# Recognition of a lumazine-binding protein by a minibinder

The target was the lumazine-binding protein from Flavobacterium.

Target sequence: MRKLFAMLAIMSITLFVSCGKESGPEGVAKSFIESTTKGDFDEAKKYCDETTGQMIGMAGGMMTPEQKAEAKKKDVKVEIISSDVKEDKAVVKYKVIAEGEDSAEKTMDLKKVDGDWKVTMNKEGKK

Starting binder: GLTVEEYIDIFRDNDLDDIIDIFEKLGAAGGSEKLKAFLKLVKEYKEAEDEEAIEEAEEKLREFLEEVQKEKAKKKKKKKKQ

A model of the two together, with the target as the first chain:
Amino acid sequence: MRKLFAMLAIMSITLFVSCGKESGPEGVAKSFIESTTKGDFDEAKKYCDETTGQMIGMAGGMMTPEQKAEAKKKDVKVEIISSDVKEDKAVVKYKVIAEGEDSAEKTMDLKKVDGDWKVTMNKEGKK
Amino acid sequence: GLTVEEYIDIFRDNDLDDIIDIFEKLGAAGGSEKLKAFLKLVKEYKEAEDEEAIEEAEEKLREFLEEVQKEKAKKKKKKKKQ
């Protein structure tokens, strides 16, 4: 019954399938920043903790639907440069590319909430 | 939604630098003078260093948020009364 051992090995490779960029801190940070800069706040809230999501909702309430649509047309892109992951916390370095101009390099803090990476406003080592 | 005081607590208790930068880009891209004005007040509050400056910036921010909440309440009533 050697085929049973092969199936156990396949199940062990599930780590390999779970390594999608979209679920790691870099993918989550990228999705959050892209959604927010495009004014897609319902999407952005999926990638951040509750406090950050409340701030997103506040900012969205200060924009009209027309202003959100205008922001989306700007074709803002996010480039992930690197990340530093320590246990349940991560710092992702990125820059925003809009209209052929790059921003300065910035960081985004993330933490694990119930096993999922979420953008947070709390920086490690600050207070 | 949160109360005005709950939002003030969030601004006081958290590091907003990363989020403010993203919101500034959003406000510029969408042409939202209201979002820009809001972010200016948040930055003034976070950058205030003495007690008087902190209190003044906080009061300006509170007044801004109270007006935003009033506008939302008026729109909600108008919608329901049609």
């Amino acid at each position: 019954m050697r085929k049973l051992f092969a199936m156990l090995a396949i199940m062990s490779i599930t780590l390999f399938v779970s390594c999608g960029k979209e679920s790691g801190p870099e993918g989550v940070a990228k999705s959050f920043i892209e959604s927010t800069t495009k004014g897609d706040f319902d999407e952005a809230k999926k990638y951040c903790d509750e406090t950050t999501g409340q701030m997103i909702g506040m900012a969205g309430g200060m924009m009209t639907p027309e202003q959100k649509a205008e922001a989306k047309k700007k074709d803002v892109k996010v480039e992930i440069i690197s990340s530093d992951v320590k246990e349940d916390k991560a710092v992702v370095k990125y820059k925003v590319i809009a209209e052929g101009e790059d921003s300065a390099e910035k960081t985004m803090d993330l933490k694990k909430v119930d096993g999922d990476w979420k953008v947070t406003m709390n920086k490690e080592g600050k207070k | 939604g949160l109360t005005v005081e709950e939002y003030i607590d969030i601004f006081r208790d958290n590091d907003l630098d990363d989020i403010i930068d993203i919101f500034e880009k959003l406000g510029a891209a969408g042409g939202s003078e209201k979002l820009k004005a809001f972010l200016k007040l948040v930055k003034e509050y976070k950058e205030a260093e003495d007690e008087e400056a902190i209190e003044e910036a906080e009061e300006k921010l509170r007044e801004f948020l109270e007006e935003v909440q009033k506008e939302k309440a008026k729109k909600k009533k108008k919608k329901k009364k049609q």

All structures and binding changes described here came from a computational model's assessment of predicted interfaces, and none was measured.

## The nonpolar center of the interface

The first candidate, F11K + F38W, produced a large decrease in predicted affinity. In the starting binder, F11 of helix 1 rested on target M55, and F38 of helix 3 lay against target M58 and M62. After the edits, the binder could not be placed on the target with confidence. Flexible, nonpolar methionines make good partners for aromatic rings, so a charge at position 11 or a bulkier ring at 38 may have spoiled the fit. The starting design remained the incumbent.

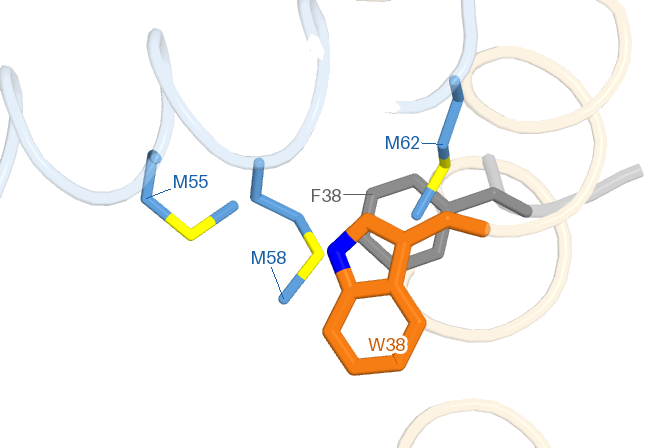
F38W is laid onto the earlier pose near target M55, M58 and M62, with the old side chain gray, the new one orange and target residues blue. Here and below, any dashes link polar atoms that lie close in one sampled model; some don't hold up in repeat predictions, and the text doesn't count them.

I22E + F23S, in helix 2, was computed to be highly unfavorable. Binder I22 had packed against target I33 and T36, while F23 reached T36, M55, I56 and A59. Again no reliable pose emerged. An acid and a small alcohol were probably poor cover for this largely hydrophobic surface, and the pair was discarded.

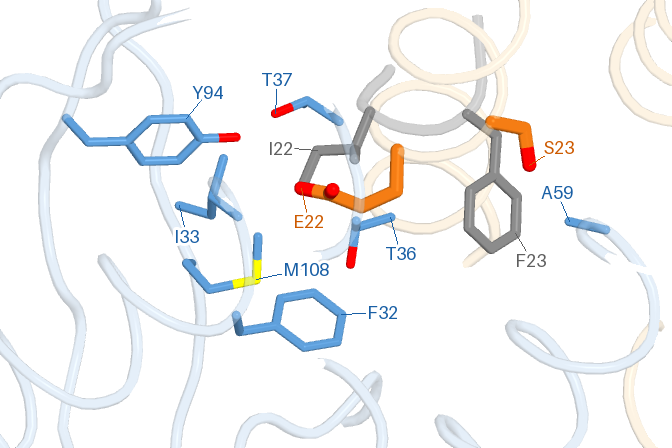
I22E and F23S are laid onto the earlier pose among target residues including I33, T36 and A59.

F23L + K34M was predicted to diminish binding and was not kept. Leucine at binder position 23 only grazed target A59, while M34 lay against target M62 just as the lysine had. Nearby, binder L16 lost target M121, I19 lost F32, and I22 traded I33 for F32. The contacts suggested that hydrophobicity alone was insufficient at position 23 and that the ring's reach mattered.

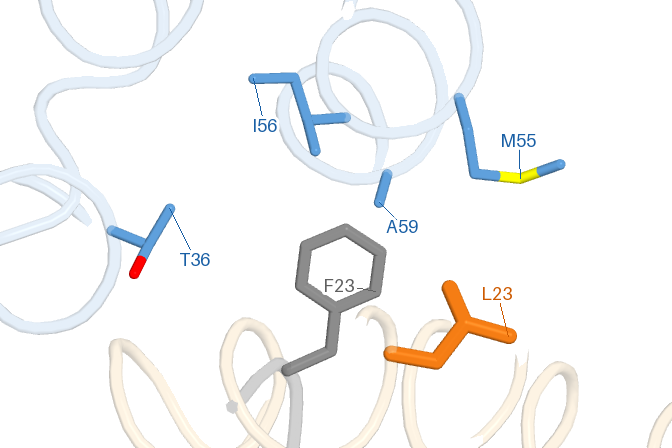
F23L is shown with target T36, M55, I56 and A59.

With F38G + F64Y, predicted affinity fell sharply, and the incumbent stood. Glycine left binder position 38 without a lasting contact, whereas Y64 in helix 4 preserved the packing on target M62. Farther away, the binder lost contacts with target Q54, M121 and K126. Removing the ring from M58 and M62 was the likelier cause, particularly since glycine also tends to destabilize helices.

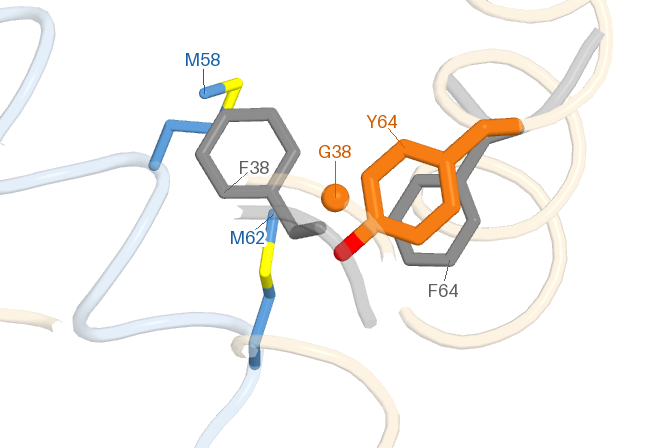
F38G and F64Y are shown with target M58 and M62.

The candidate I22K + L35W was predicted to be strongly deleterious and was dropped. The binder shifted, and K22 left target I33 and T36 to meet M121 and form a salt bridge with D109. In helix 3, W35 retained leucine's contacts with target A59 and M62 but missed M63. The new ion pair apparently could not compensate for the disrupted nonpolar packing.

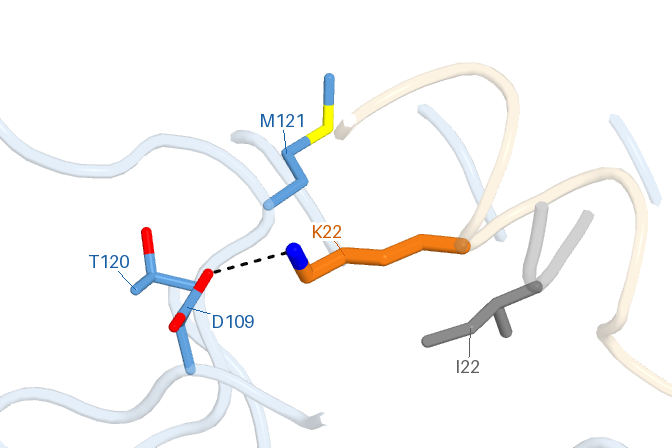
I22K is shown near target D109, T120 and M121, with the old binder laid onto the new pose.

I19T + L26R also brought a steep decrease in predicted affinity, leaving the incumbent unchanged. Binder T19 kept target M121 but exchanged F32 for M55. Binder L26 had nestled against target T37, F41 and M63; arginine held only T37, adding a hydrogen bond to its backbone. Neighboring binder residues lost target I33, T36 and K106. Both edits made hydrophobic positions polar, which plausibly loosened helix 2.

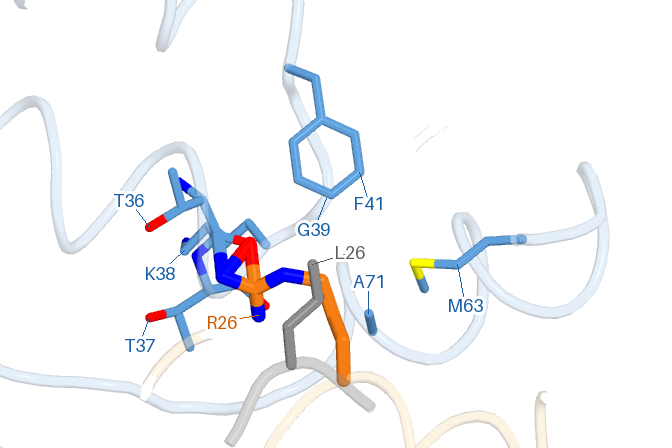
L26R is shown among target residues including T37, F41 and M63.

## Helix 1 and the target's methionine-rich helix

Predicted affinity increased with Y7F + K75R, which became the incumbent. Binder F7 kept the tyrosine's contacts with target Q54 and M58 and added M55, although the salt bridge from binder D15 to target K126 disappeared. Position 75, in helix 4, made no persistent contact as lysine or arginine. A ring without a hydroxyl may have settled more easily among the methionines, but neither edit was tested alone.

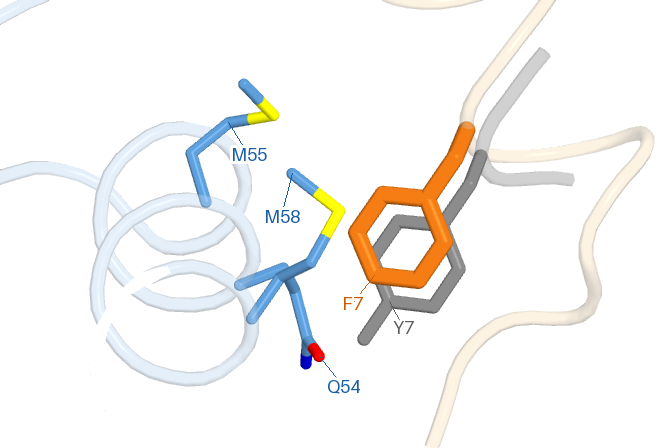
Y7F is shown with target Q54, M55 and M58.

F7Y + K25L was predicted to be neutral and was not adopted. The restored tyrosine gave up target M55 but formed a hydrogen bond with the backbone of Q54. In helix 2, L25 kept target V96 and gained T37 while forfeiting lysine's salt bridge to E101. These exchanges may have balanced out, and they cast doubt on any strong preference for phenylalanine at binder position 7.

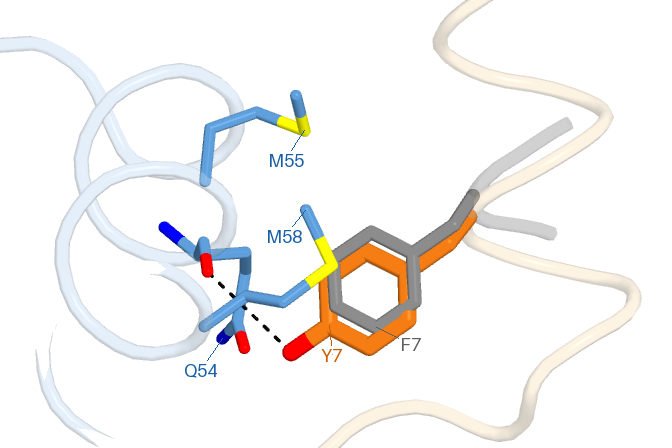
F7Y is shown with target Q54, M55 and M58.

The model judged K34G + L65A very unfavorable, so the incumbent was retained. Binder K34 had lain against target M62 and L65 against M58, and their small replacements scarcely reached those partners. The pose moved, giving helix 2 some new contacts while binder F7, F11 and N14 lost target Q54, M58 and M121, respectively. Long side chains probably helped enclose the methionines, with lysine contributing through its aliphatic stem.

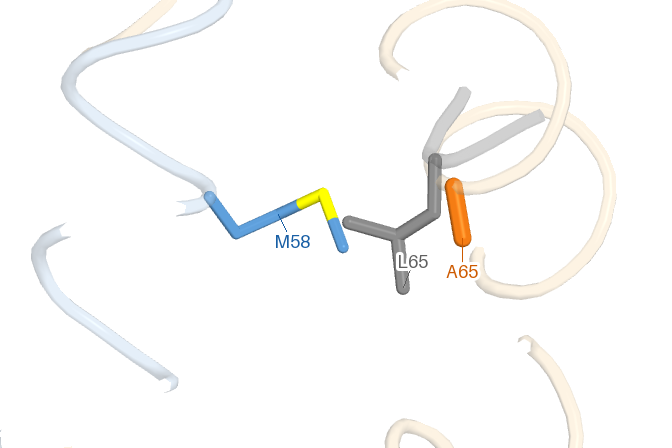
L65A is shown near target M58, with the old binder laid onto the new pose.

## The two ends of helix 2

D15W + L16F was predicted to be deleterious and was set aside. In the loop before helix 2, binder D15 had formed a salt bridge with target K123 and a backbone-to-backbone hydrogen bond with M121. Tryptophan lost the salt bridge, moved the hydrogen bond to N122, and lay against N122 and K126. Binder F16 added target M55 to its M121 contact, but F11 lost M58 and L26 lost T37. The extra bulk may have disturbed packing elsewhere.

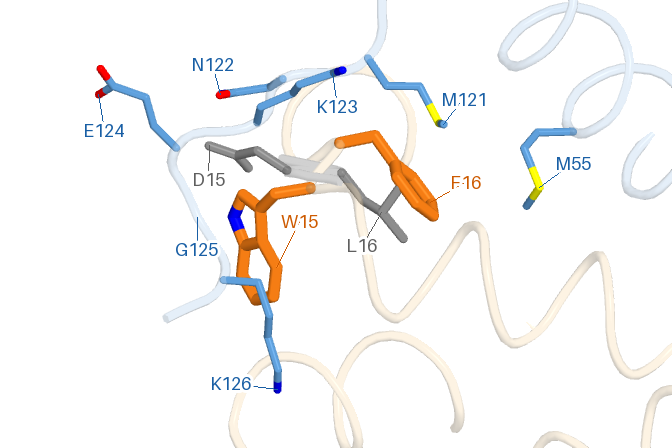
D15W and L16F are shown with target M55 and the stretch from M121 to K126.

Predicted affinity decreased with R12E + A29V, and neither edit was carried forward. Binder R12 had only brushed target K126, and glutamate made no stable contact. At the far end of helix 2, A29 had touched target A71 and K74, but valine engaged neither. The binder shifted, drawing I22 away from target I33 and T36. Valine branches close to the backbone and may have fitted this helical position poorly.

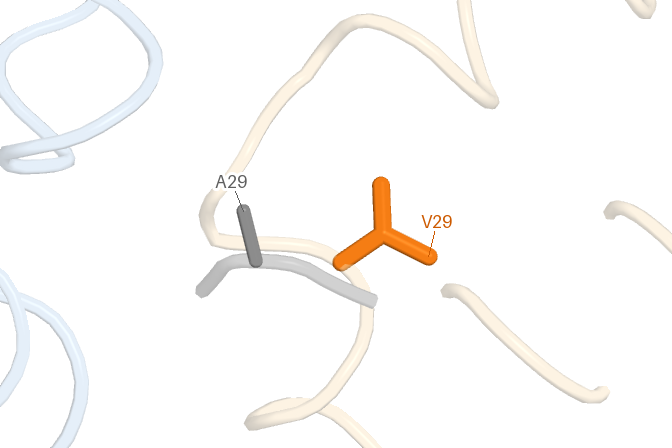
A29V is shown with the old binder laid onto the new pose and no target residue close enough to be drawn.

A29L + G30S was predicted to boost binding and became the incumbent. Binder L29 kept target A71 and K74, extended to T37 and V76, and formed a hydrogen bond from its backbone to K74. S30 packed against target Q67, which glycine had merely skimmed. Some contacts lapsed, including the hydrogen bond between binder G31 and Q67. Leucine, longer than valine and better suited to helices, plausibly filled space at this edge, although serine may have shared the credit.

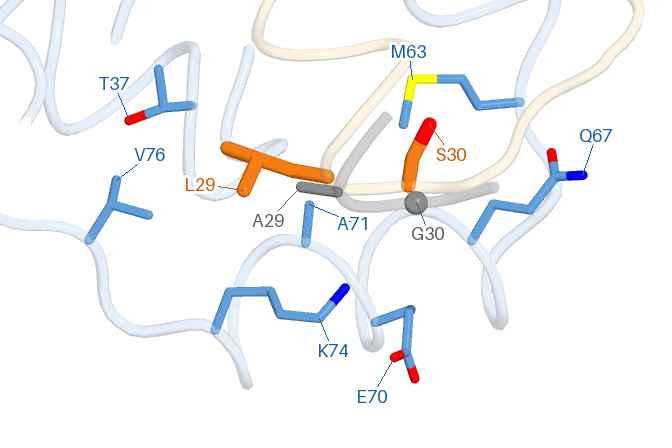
A29L and G30S are shown with target residues including T37, Q67, A71, K74 and V76.

## The methionine patch and the adjoining loop

F23Y + L65H was computed to be unfavorable and was not retained. Binder Y23 formed a hydrogen bond with the backbone of target M55 and kept its packing on M55 and A59, but lost I56. H65 no longer held target M58, which also slipped from binder F11. Added polarity seemed to suit this patch poorly, even when it supplied a hydrogen bond.

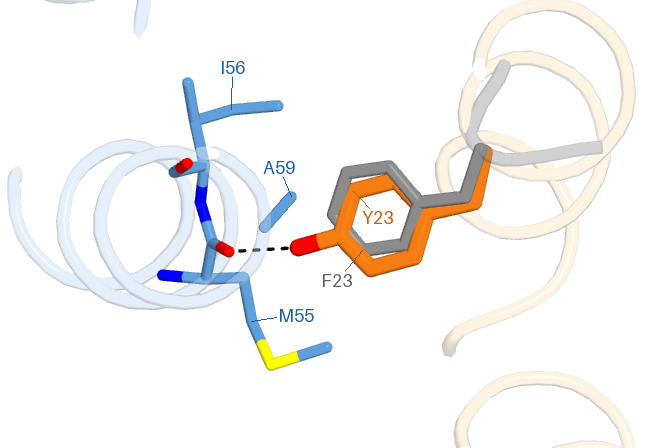
F23Y is shown with target M55, I56 and A59.

G1S + D15G was predicted to be beneficial and took over as the incumbent. Binder position 1 had no consistent contact before or after. G15 surrendered the salt bridge to target K123, and its backbone paired with that of N122 instead of M121. Tryptophan had made the same switch in an unfavorable candidate, so this bond alone did not explain the gain. Glycine may have let the loop adopt a more comfortable shape, but its effect was not isolated.

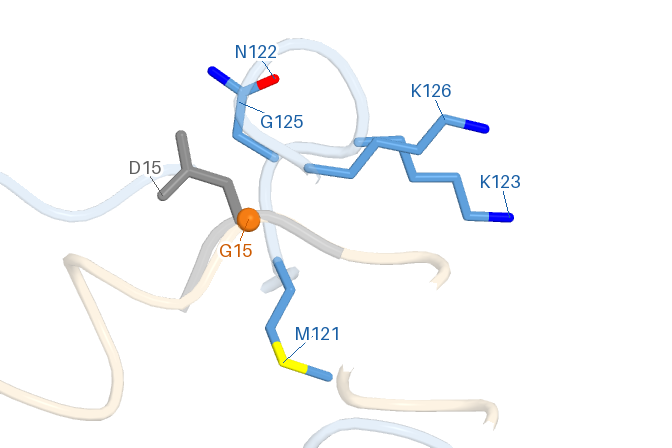
D15G is shown with target M121, N122, K123, G125 and K126.

## The charged flank of helix 2

D18L + K25E left predicted affinity essentially unchanged, and the incumbent stayed. Binder D18 had packed on target M108 and hydrogen-bonded to the backbone of D109, close to that residue's like charge. Leucine kept only the M108 contact, so relief from repulsion may have offset the lost bond. Binder E25 retained target V96 but not T37.

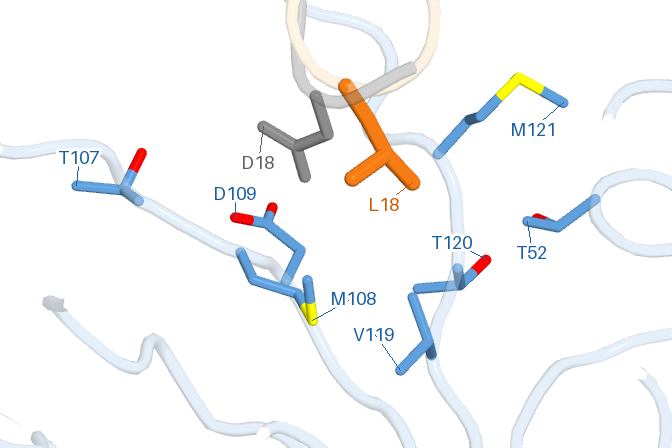
D18L is shown among target residues including M108, D109 and M121.

F7Y + K25E was computed to be neutral and was passed over. Either ring at binder position 7 lay against target Q54 and M58. E25 again kept target V96 and lost T37, this time forming a salt bridge with K106. The lack of a net effect suggested that both positions were permissive.

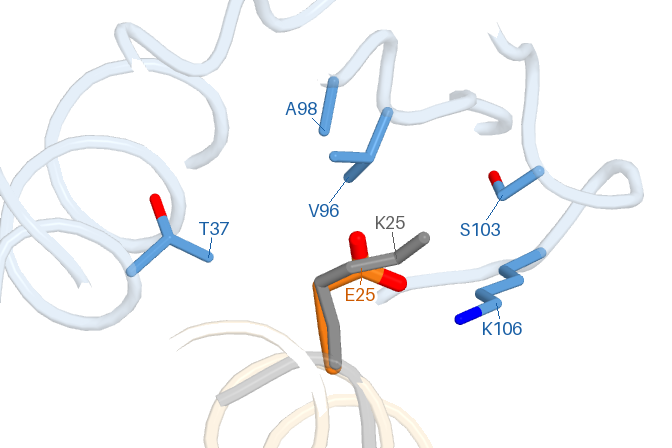
K25E is shown with target residues including T37, V96 and K106.

Predicted affinity changed little with D18L + K79A, so the incumbent was kept. Binder L18 again touched target M108, and position 79 in helix 4 made no sustained contact in either form. As in the earlier D18L candidate, binder F11 regained target M58, while I22 lost I33 and M108 and F23 lost M55. The contacts appeared to be redistributed without net benefit.

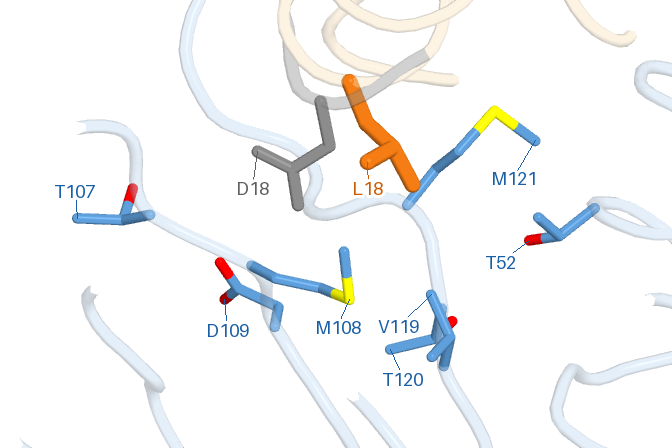
D18L is shown with target residues including T107, M108 and D109.

## The interface as a whole

The best design carried G1S + Y7F + D15G + A29L + G30S + K75R. Its predicted affinity was far higher than that of the start, and its interface was modelled with confidence. Unedited binder residues Y45, K46, A48 and I54 also contacted target K127 in this model.

Final binder: SLTVEEFIDIFRDNGLDDIIDIFEKLGALSGSEKLKAFLKLVKEYKEAEDEEAIEEAEEKLREFLEEVQKEKAKRKKKKKKQ

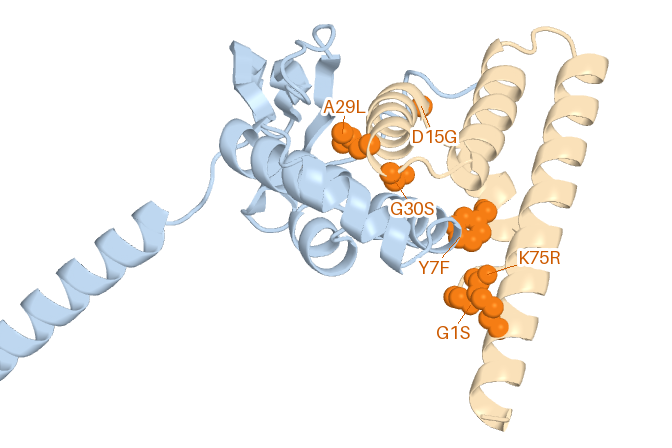
The final complex is shown with the target pale blue, the binder pale orange and side chains that differ from the start as orange spheres.

Because edits came in pairs, preferences at single positions remained inferences. The predictions favored nonpolar cover for target M55, M58 and M62: phenylalanine at binder positions 11, 23 and 38, either phenylalanine or tyrosine at 7, and long side chains at 34 and 65. They also favored aliphatic residues at 19, 22, 26 and 35, with I22 against target I33 and T36 and L26 against T37, F41 and M63. At the ends of helix 2, they favored leucine at 29 together with serine at 30, and glycine at 15. Positions 18 and 25 tolerated changes of charge.

The predictions argued against charged or polar groups in the hydrophobic center, shortened side chains around the methionines, tryptophan at 15, 35 or 38, and valine at 29. Above all, they favored preserving nonpolar packing over trading it for a new hydrogen bond or salt bridge.